Substitutions in a nanobody designed against a DUF1499 domain-containing protein

Target, a DUF1499 domain-containing protein from Thermoactinomycetaceae (possibly a single domain of it): MSGMKRFFSGITETGEHAAETDLKTHYYRARAAEAGERLLQLPKQNPSFKLIHYDQERGEVMFEYKNALGLTHDIVVTIFSITPIRSAVDIHAAIRGRIFDFGWNRKIVRLIYAHLNQTLTTESGA

Starting nanobody (VHH): QVQLQESGGGLVQAGDSLRLSCAASGRTSNIWLMGWFRQAPGKEREFVAASAYIDDVADSVKGRFTISRNNAKNTVYLQMNSLKPEDTAVYYCVAVVRDSSDDDDLGNEQAYWGQGTQVTVSS

A model of the two together, with the target as the first chain:
């Protein structure tokens, strides 16, 4: 599925090779379950986020985000256990039904990482 | 703190063109997006077009509608060509303001809406 032509289709993804530092995979000194628990608290601090589902076994937390125009973004946060005490977090954000997100996907990624950075210990990449 | 005034709506026949205008007044310096939504009777308000650092239009009107902006006048325009009866709706202007800092600010955004202008397309 990674070969689908969804790049430039209203989608923003983080990854190790992202050109922009804010969109690179973030690493934390935390168990995967702890990172998941912190993400569950995000809607309390930012009501634009709504928790849809948390799949602890897959390490996936799914949100909806409602932007200032009332348009919906679908978000999947994926938590990878790198070691028993170290986790990596990637984010996939997509504006629903549109090709252009007007920069909101990037803001959403930054909001999620800002929340994690305030509640967990960050570490350098790989 | 931003007021929006739409104009240019009216009654036209299918195939006609109309140009909507929306002028912003008040504290306009932090407007980074202006756009258009529409609401037909009995339907939800839906996205039509927006202009920010790029322009986008809804798939249902792509090729027929064009958005443009005059930043010196704080005015956004919607050029509507080849109008169809299904384009009948109240058209609302929207402006999105960010806090006064940089574009990358994680702060709040606020949307301001106009009162709307009626577009009616008869067959």
């Amino acid at each position: 599925m990674s070969g689908m032509k969804r790049f430039f289709s209203g989608i923003t993804e983080t990854g190790e090779h992202a050109a922009e530092t804010d969109l690179k995979t973030h690493y934390y000194r935390a168990r995967a379950a702890e990172a998941g628990e912190r993400l569950l608290q995000l809607p309390k601090q930012n009501p634009s986020f709504k928790l849809i589902h948390y799949d602890q076994e897959r390490g996936e937390v799914m949100f909806e985000y409602k932007n200032a125009l009332g348009l919906t973004h679908d978000i999947v946060v994926t938590i990878f256990s790198i070691t028993p005490i170290r986790s990596a977090v990637d984010i996939h954000a997509a504006i629903r039904g549109r090709i252009f997100d007007f920069g909101w996907n990037r803001k959403i990624v930054r909001l999620i990482y800002a929340h994690l950075n305030q509640t967990l210990t960050t570490e350098s990449g790989a | 703190q931003v007021q929006l005034q739409e104009s240019g709506g009216g009654l036209v026949q299918a195939g006609d063109s109309l140009r909507l205008s929306c002028a912003a007044s008040g504290r306009t310096s932090n407007i980074w997006l202006m756009g258009w939504f529409r609401q037909a009777p009995g339907k939800e308000r839906e996205f039509v077009a927006a202009s920010a650092y790029i322009d986008d239009v809804a798939d249902s009107v792509k090729g027929r509608f064009t958005i443009s902006r005059n930043n010196a006048k704080n005015t956004v325009y919607l050029q509507m060509n080849s109008l169809k009866p299904e384009d009948t709706a109240v058209y609302y202007c929207v402006a999105v303001v960010r806090d006064s800092s940089d574009d990358d600010d994680l702060g709040n955004e606020q949307a301001y809406w106009g009162q709307g202008t009626q577009v009616t397309v008869s067959s």

The site on the target combines a hydrophobic surface with basic side chains. Loops supply L69, R98, F100 and F102, a strand supplies L71, and W104, K107, R110 and L111 are helical. In the starting complex, the binder's CDR1 rests on L69, F102 and W104, its CDR2 meets R98, F100 and F102, and its framework covers L69 and L71. CDR3 reaches L69 and the helical residues. Both chains are numbered sequentially, without an antibody scheme. All structures, and all effects on binding, are computed rather than measured.

In round 1, the CDR2 substitution V57W ranks about level with the starting design and is not kept. Binder V57 makes a backbone hydrogen bond to target R98, whereas the tryptophan only grazes that residue, and binder F37 loses contact with target L71. The large ring appears to find nothing to rest on.

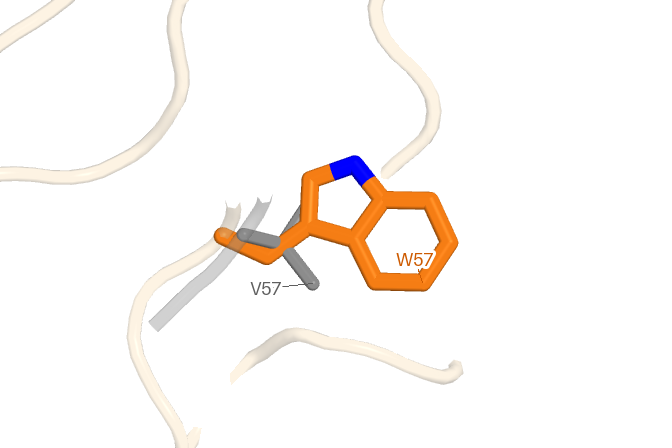
V57W, with no target residue near enough to draw; close-ups show the old side chain in gray, the new one in orange and target residues in blue. Only one of the repeated predictions is pictured each time, with dashes for its possible hydrogen bonds; some don't hold up in repeat predictions, and the text doesn't count them.

Round 2 tests L33Y in CDR1, which scores below the starting design and is dropped. Like the leucine, the tyrosine lies against target L69, F102 and W104. Elsewhere, binder I54 gains contact with target F8, and binder E109 stops packing against target K107. The unchanged partners at position 33 do not explain the decline, although a larger, more polar side chain may fit them less well.

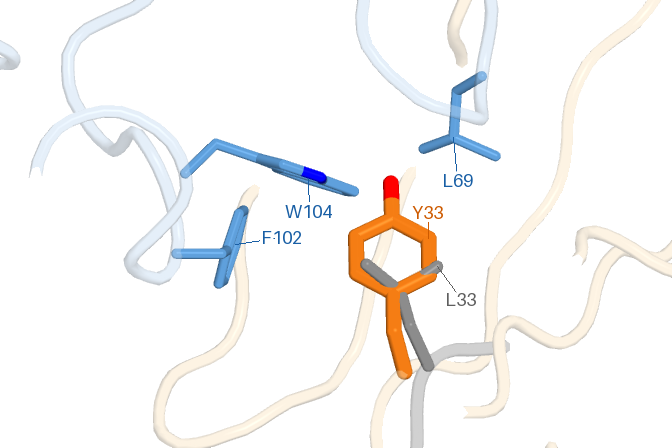
L33Y beside target L69, F102 and W104.

With I54V in round 3, the modelled interaction is essentially unchanged, and isoleucine stays. Either side chain at this CDR2 position contacts target F100, so one methyl group seems dispensable. A new hydrogen bond from binder Y53 to target D101 brings no evident advantage.

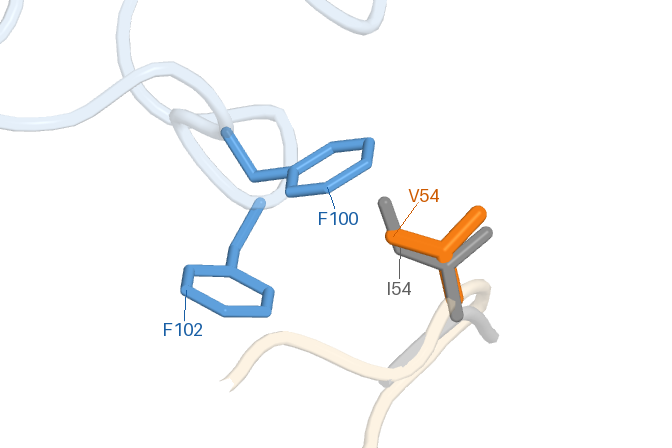
I54V with target F100 and F102.

Round 4 introduces E109D in CDR3, which ranks higher and becomes the best design so far. The aspartate preserves the glutamate's hydrogen bond to target W104 and salt bridge to target K107, although in this model it no longer packs against either. The shorter, less flexible side chain may hold its carboxylate in place at a lower cost.

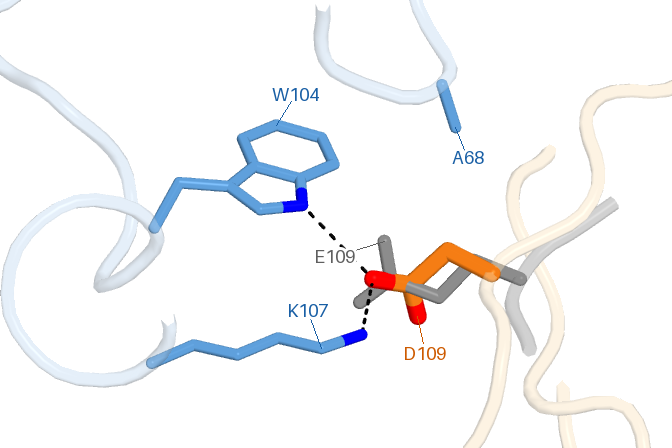
E109D among target A68, W104 and K107.

In round 5, L33K scores far below the E109D design and is discarded. The leucine sits against target L69, F102 and W104, but the lysine variant cannot be placed reliably, so its contacts are unknown. A plausible cause is the penalty for burying a charge among aliphatic and aromatic groups.

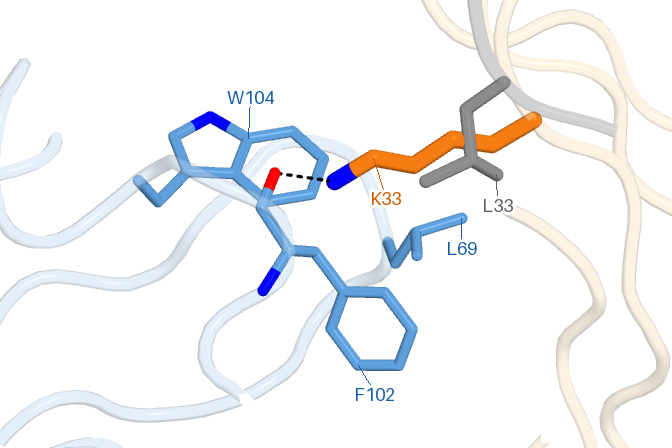
L33K shown with target L69, F102 and W104.

V57Y, in round 6, leaves the ranking about where it was and is not adopted. In the best design so far, binder V57 only brushes target R98. The tyrosine restores the backbone hydrogen bond, and binder Y53 picks up target F100. Since neither aromatic replacement matters much, the side chain at position 57 probably contributes little.

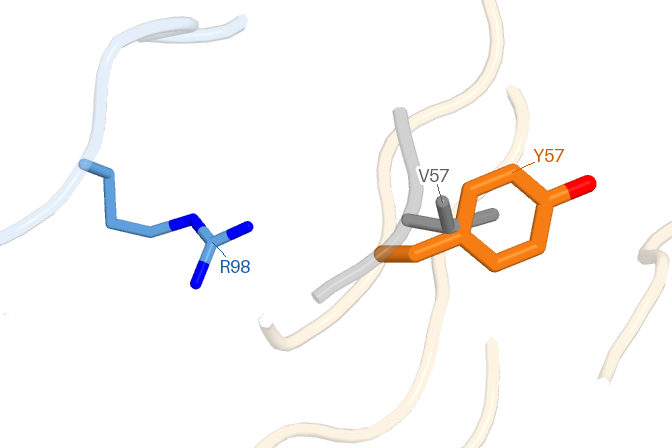
V57Y next to target R98.

Round 7 places L106P in CDR3, and the modelled interaction gets much weaker, so leucine is retained. Binder L106 spans target R110 and L111, while proline reaches only L111. The neighbouring binder G107 also loses its backbone hydrogen bond to target K107. Proline's ring restricts the backbone, and here it may distort the loop as well as offering less nonpolar surface.

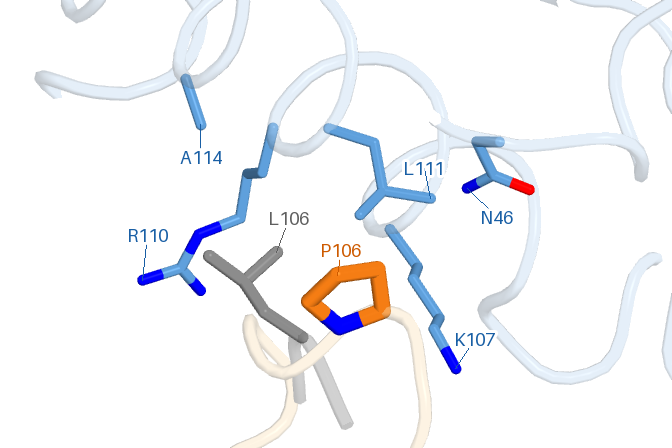
L106P with target residues including K107, R110 and L111.

In round 8, the CDR2 substitution D56W ranks far higher, making D56W/E109D the best design so far. The aspartate forms a salt bridge with target R98 and touches target F100 and F102. Tryptophan gives up the bridge, keeps both phenylalanines and adds target I99. Around it, binder F47 shifts from R98 to I99, binder Y53 meets F100, and binder D59 takes over the pairing with R98. A broad aromatic ring probably suits this hydrophobic loop better than a carboxylate does, especially when another acid can serve the arginine.

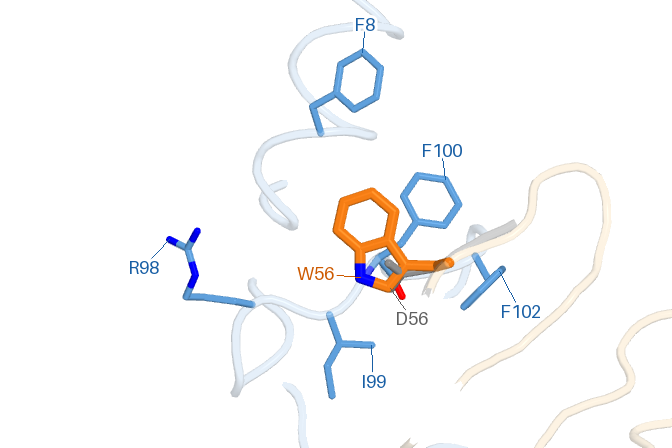
D56W among target F8, R98, I99, F100 and F102.

Round 9 tests A52I, also in CDR2, which ranks lower than D56W/E109D and is set aside. Alanine touches target F102, and isoleucine extends to target F100 as well. However, binder Y53 and W56 both lose F102, even as binder F47 gains it. The added bulk seems to crowd its aromatic neighbours away from their partner.

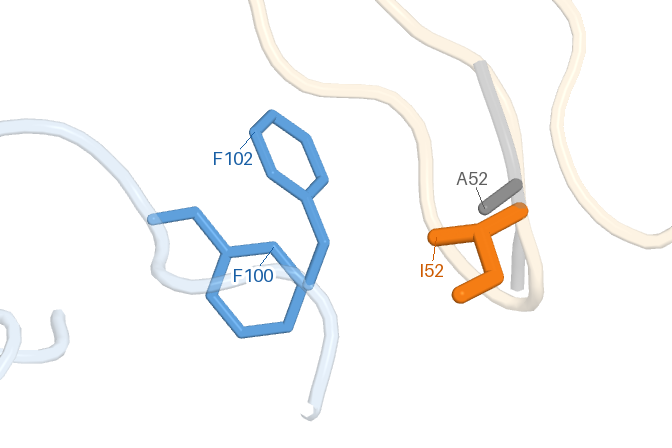
A52I beside target F100 and F102.

D59N in round 10 scores on a par with the best design so far, which stays as it is. The neutral amide trades this CDR2 position's salt bridge to target R98 for a marginal contact, while binder I54 gains target F7. The bridge may therefore be worth little, unless the new contact offsets its loss.

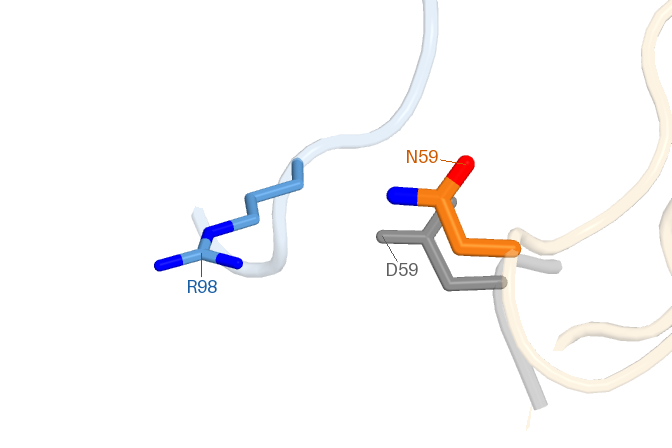
D59N next to target R98.

In round 11, A111P in CDR3 makes no clear difference to the ranking and is not carried forward. Alanine and proline both rest on target A68, and binder W56 adds a hydrogen bond to the backbone of target R98. Unlike position 106, this part of the loop apparently accommodates proline.

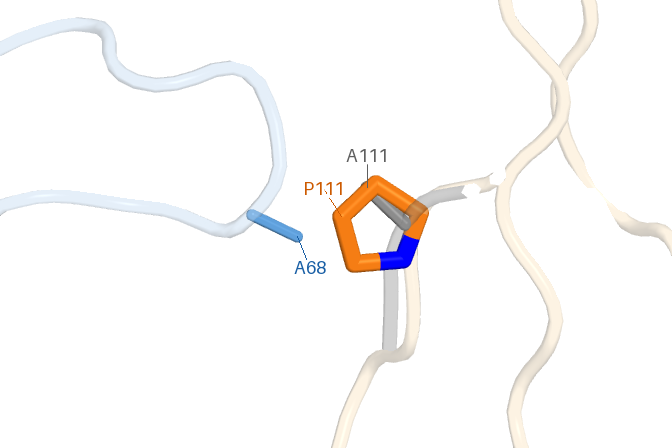
A111P with target A68.

Round 12 brings L33V, which makes the modelled interaction much weaker and is rejected. Where leucine reaches target L69, F102 and W104, valine holds no lasting contact. Binder Y53 and W56 also lose F102, and the salt bridge that binder D105 makes with target R106 in the best design so far disappears, although W56 gains a hydrogen bond to the target R98 backbone. Valine is probably too short. Taken with the tyrosine and lysine results, this suggests that position 33 needs both the size and the nonpolar character of leucine.

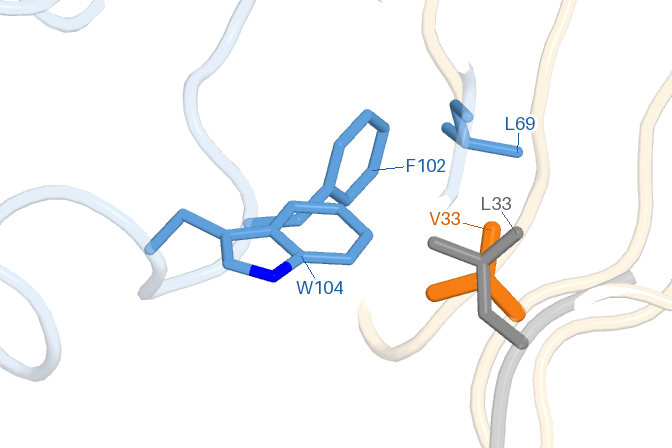
L33V with target L69, F102 and W104.

In round 13, D109S scores below the best design so far, and aspartate remains. In the D56W/E109D model, binder D109 packs against and hydrogen-bonds to target W104 and pairs with target K107. Serine does none of this, merely skimming target A68. Binder D105 also parts from target R106, and binder L106 from target R110 and L111. The carboxylate, which glutamate also provides, seems to help anchor this stretch of CDR3.

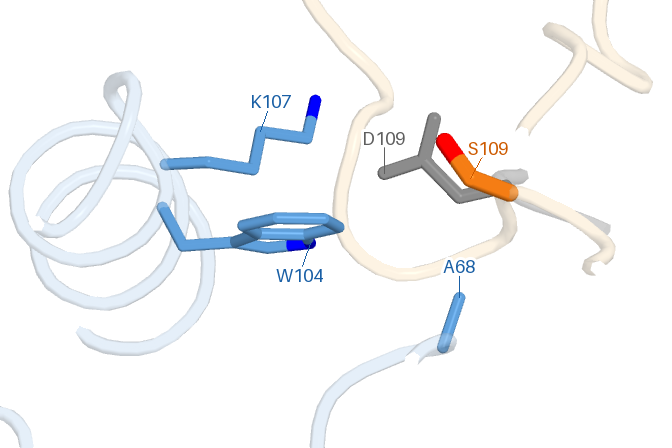
D109S among target A68, W104 and K107.

I54G, in round 14, ranks lower and is not kept. Glycine cannot maintain the isoleucine's contact with target F100. Binder L33, A52 and Y53 lose target W104, F102 and F100, respectively, while binder F47 gains target F102 and binder W56 gains target F8. Because valine is tolerated, the position appears to need a modest hydrophobic side chain, perhaps also to limit the flexibility of CDR2.

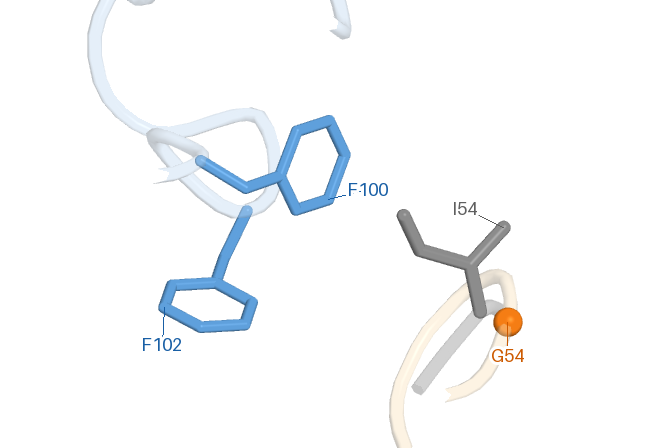
I54G beside target F100 and F102.

Round 15 tests W56I, which scores far below the best design so far, so tryptophan stays. Isoleucine still touches target F100 and F102 but misses target I99. Binder Y53 loses F102, and binder D59 loses its salt bridge to target R98. Hydrophobicity alone thus seems insufficient at position 56: the reach and flat face of the indole, absent from both isoleucine and aspartate, probably matter.

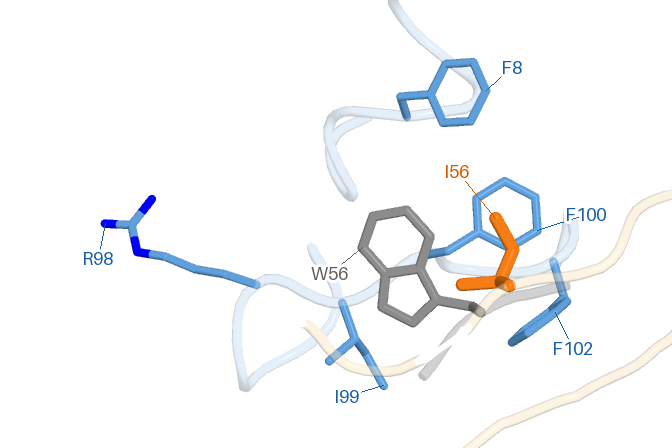
W56I among target F8, R98, I99, F100 and F102.

With Y53W in round 16, the modelled interaction holds about steady, and tyrosine is retained. Both rings lie on target F100 and F102, but the tyrosine's hydrogen bond to the backbone of target G103 is lost. Binder W56 gains one to the backbone of target R98, and binder D105 packs against target R110. Aromatic packing may matter more at this CDR2 position than the hydroxyl does.

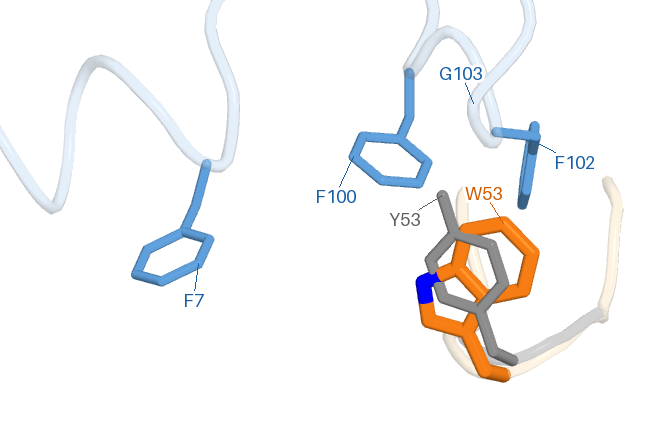
Y53W with target F7, F100, F102 and G103.

The best design overall is D56W/E109D, which ranks far higher than the starting nanobody and has a confidently predicted interface.

Its sequence: QVQLQESGGGLVQAGDSLRLSCAASGRTSNIWLMGWFRQAPGKEREFVAASAYIDWVADSVKGRFTISRNNAKNTVYLQMNSLKPEDTAVYYCVAVVRDSSDDDDLGNDQAYWGQGTQVTVSS

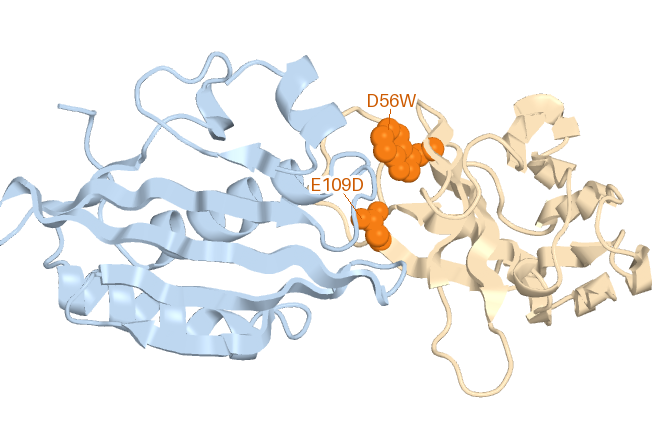
The whole final complex, with the target in pale blue, the binder in pale orange and the D56W and E109D side chains as orange spheres.

Against this target, the predictions favor a binder that covers the loop at target I99, F100 and F102 with aromatic and aliphatic side chains. In CDR2, that means tryptophan at 56, tyrosine or tryptophan at 53, isoleucine or valine at 54, and a small alanine at 52. In CDR1, leucine is preferred at 33, where it meets target L69, F102 and W104. Binder W32, F37, F47, A50, V94, V96 and W113 complete the hydrophobic face in the model, though none is varied here.

Along the target's helical residues, the predictions favor an acid at binder position 109, preferably aspartate, to engage target W104 and K107, and leucine at binder position 106 to cover target R110 and L111. Binder D104 and D105 add modelled salt bridges to the nearby target arginines, but their importance is untested. Binder positions 57, 59 and 111 accept the substitutions tried without clear benefit. The binder changes to avoid, as predicted, are a charged, shorter or aromatic residue at 33, added bulk at 52, glycine at 54, a smaller side chain at 56, proline at 106 and loss of the carboxylate at 109.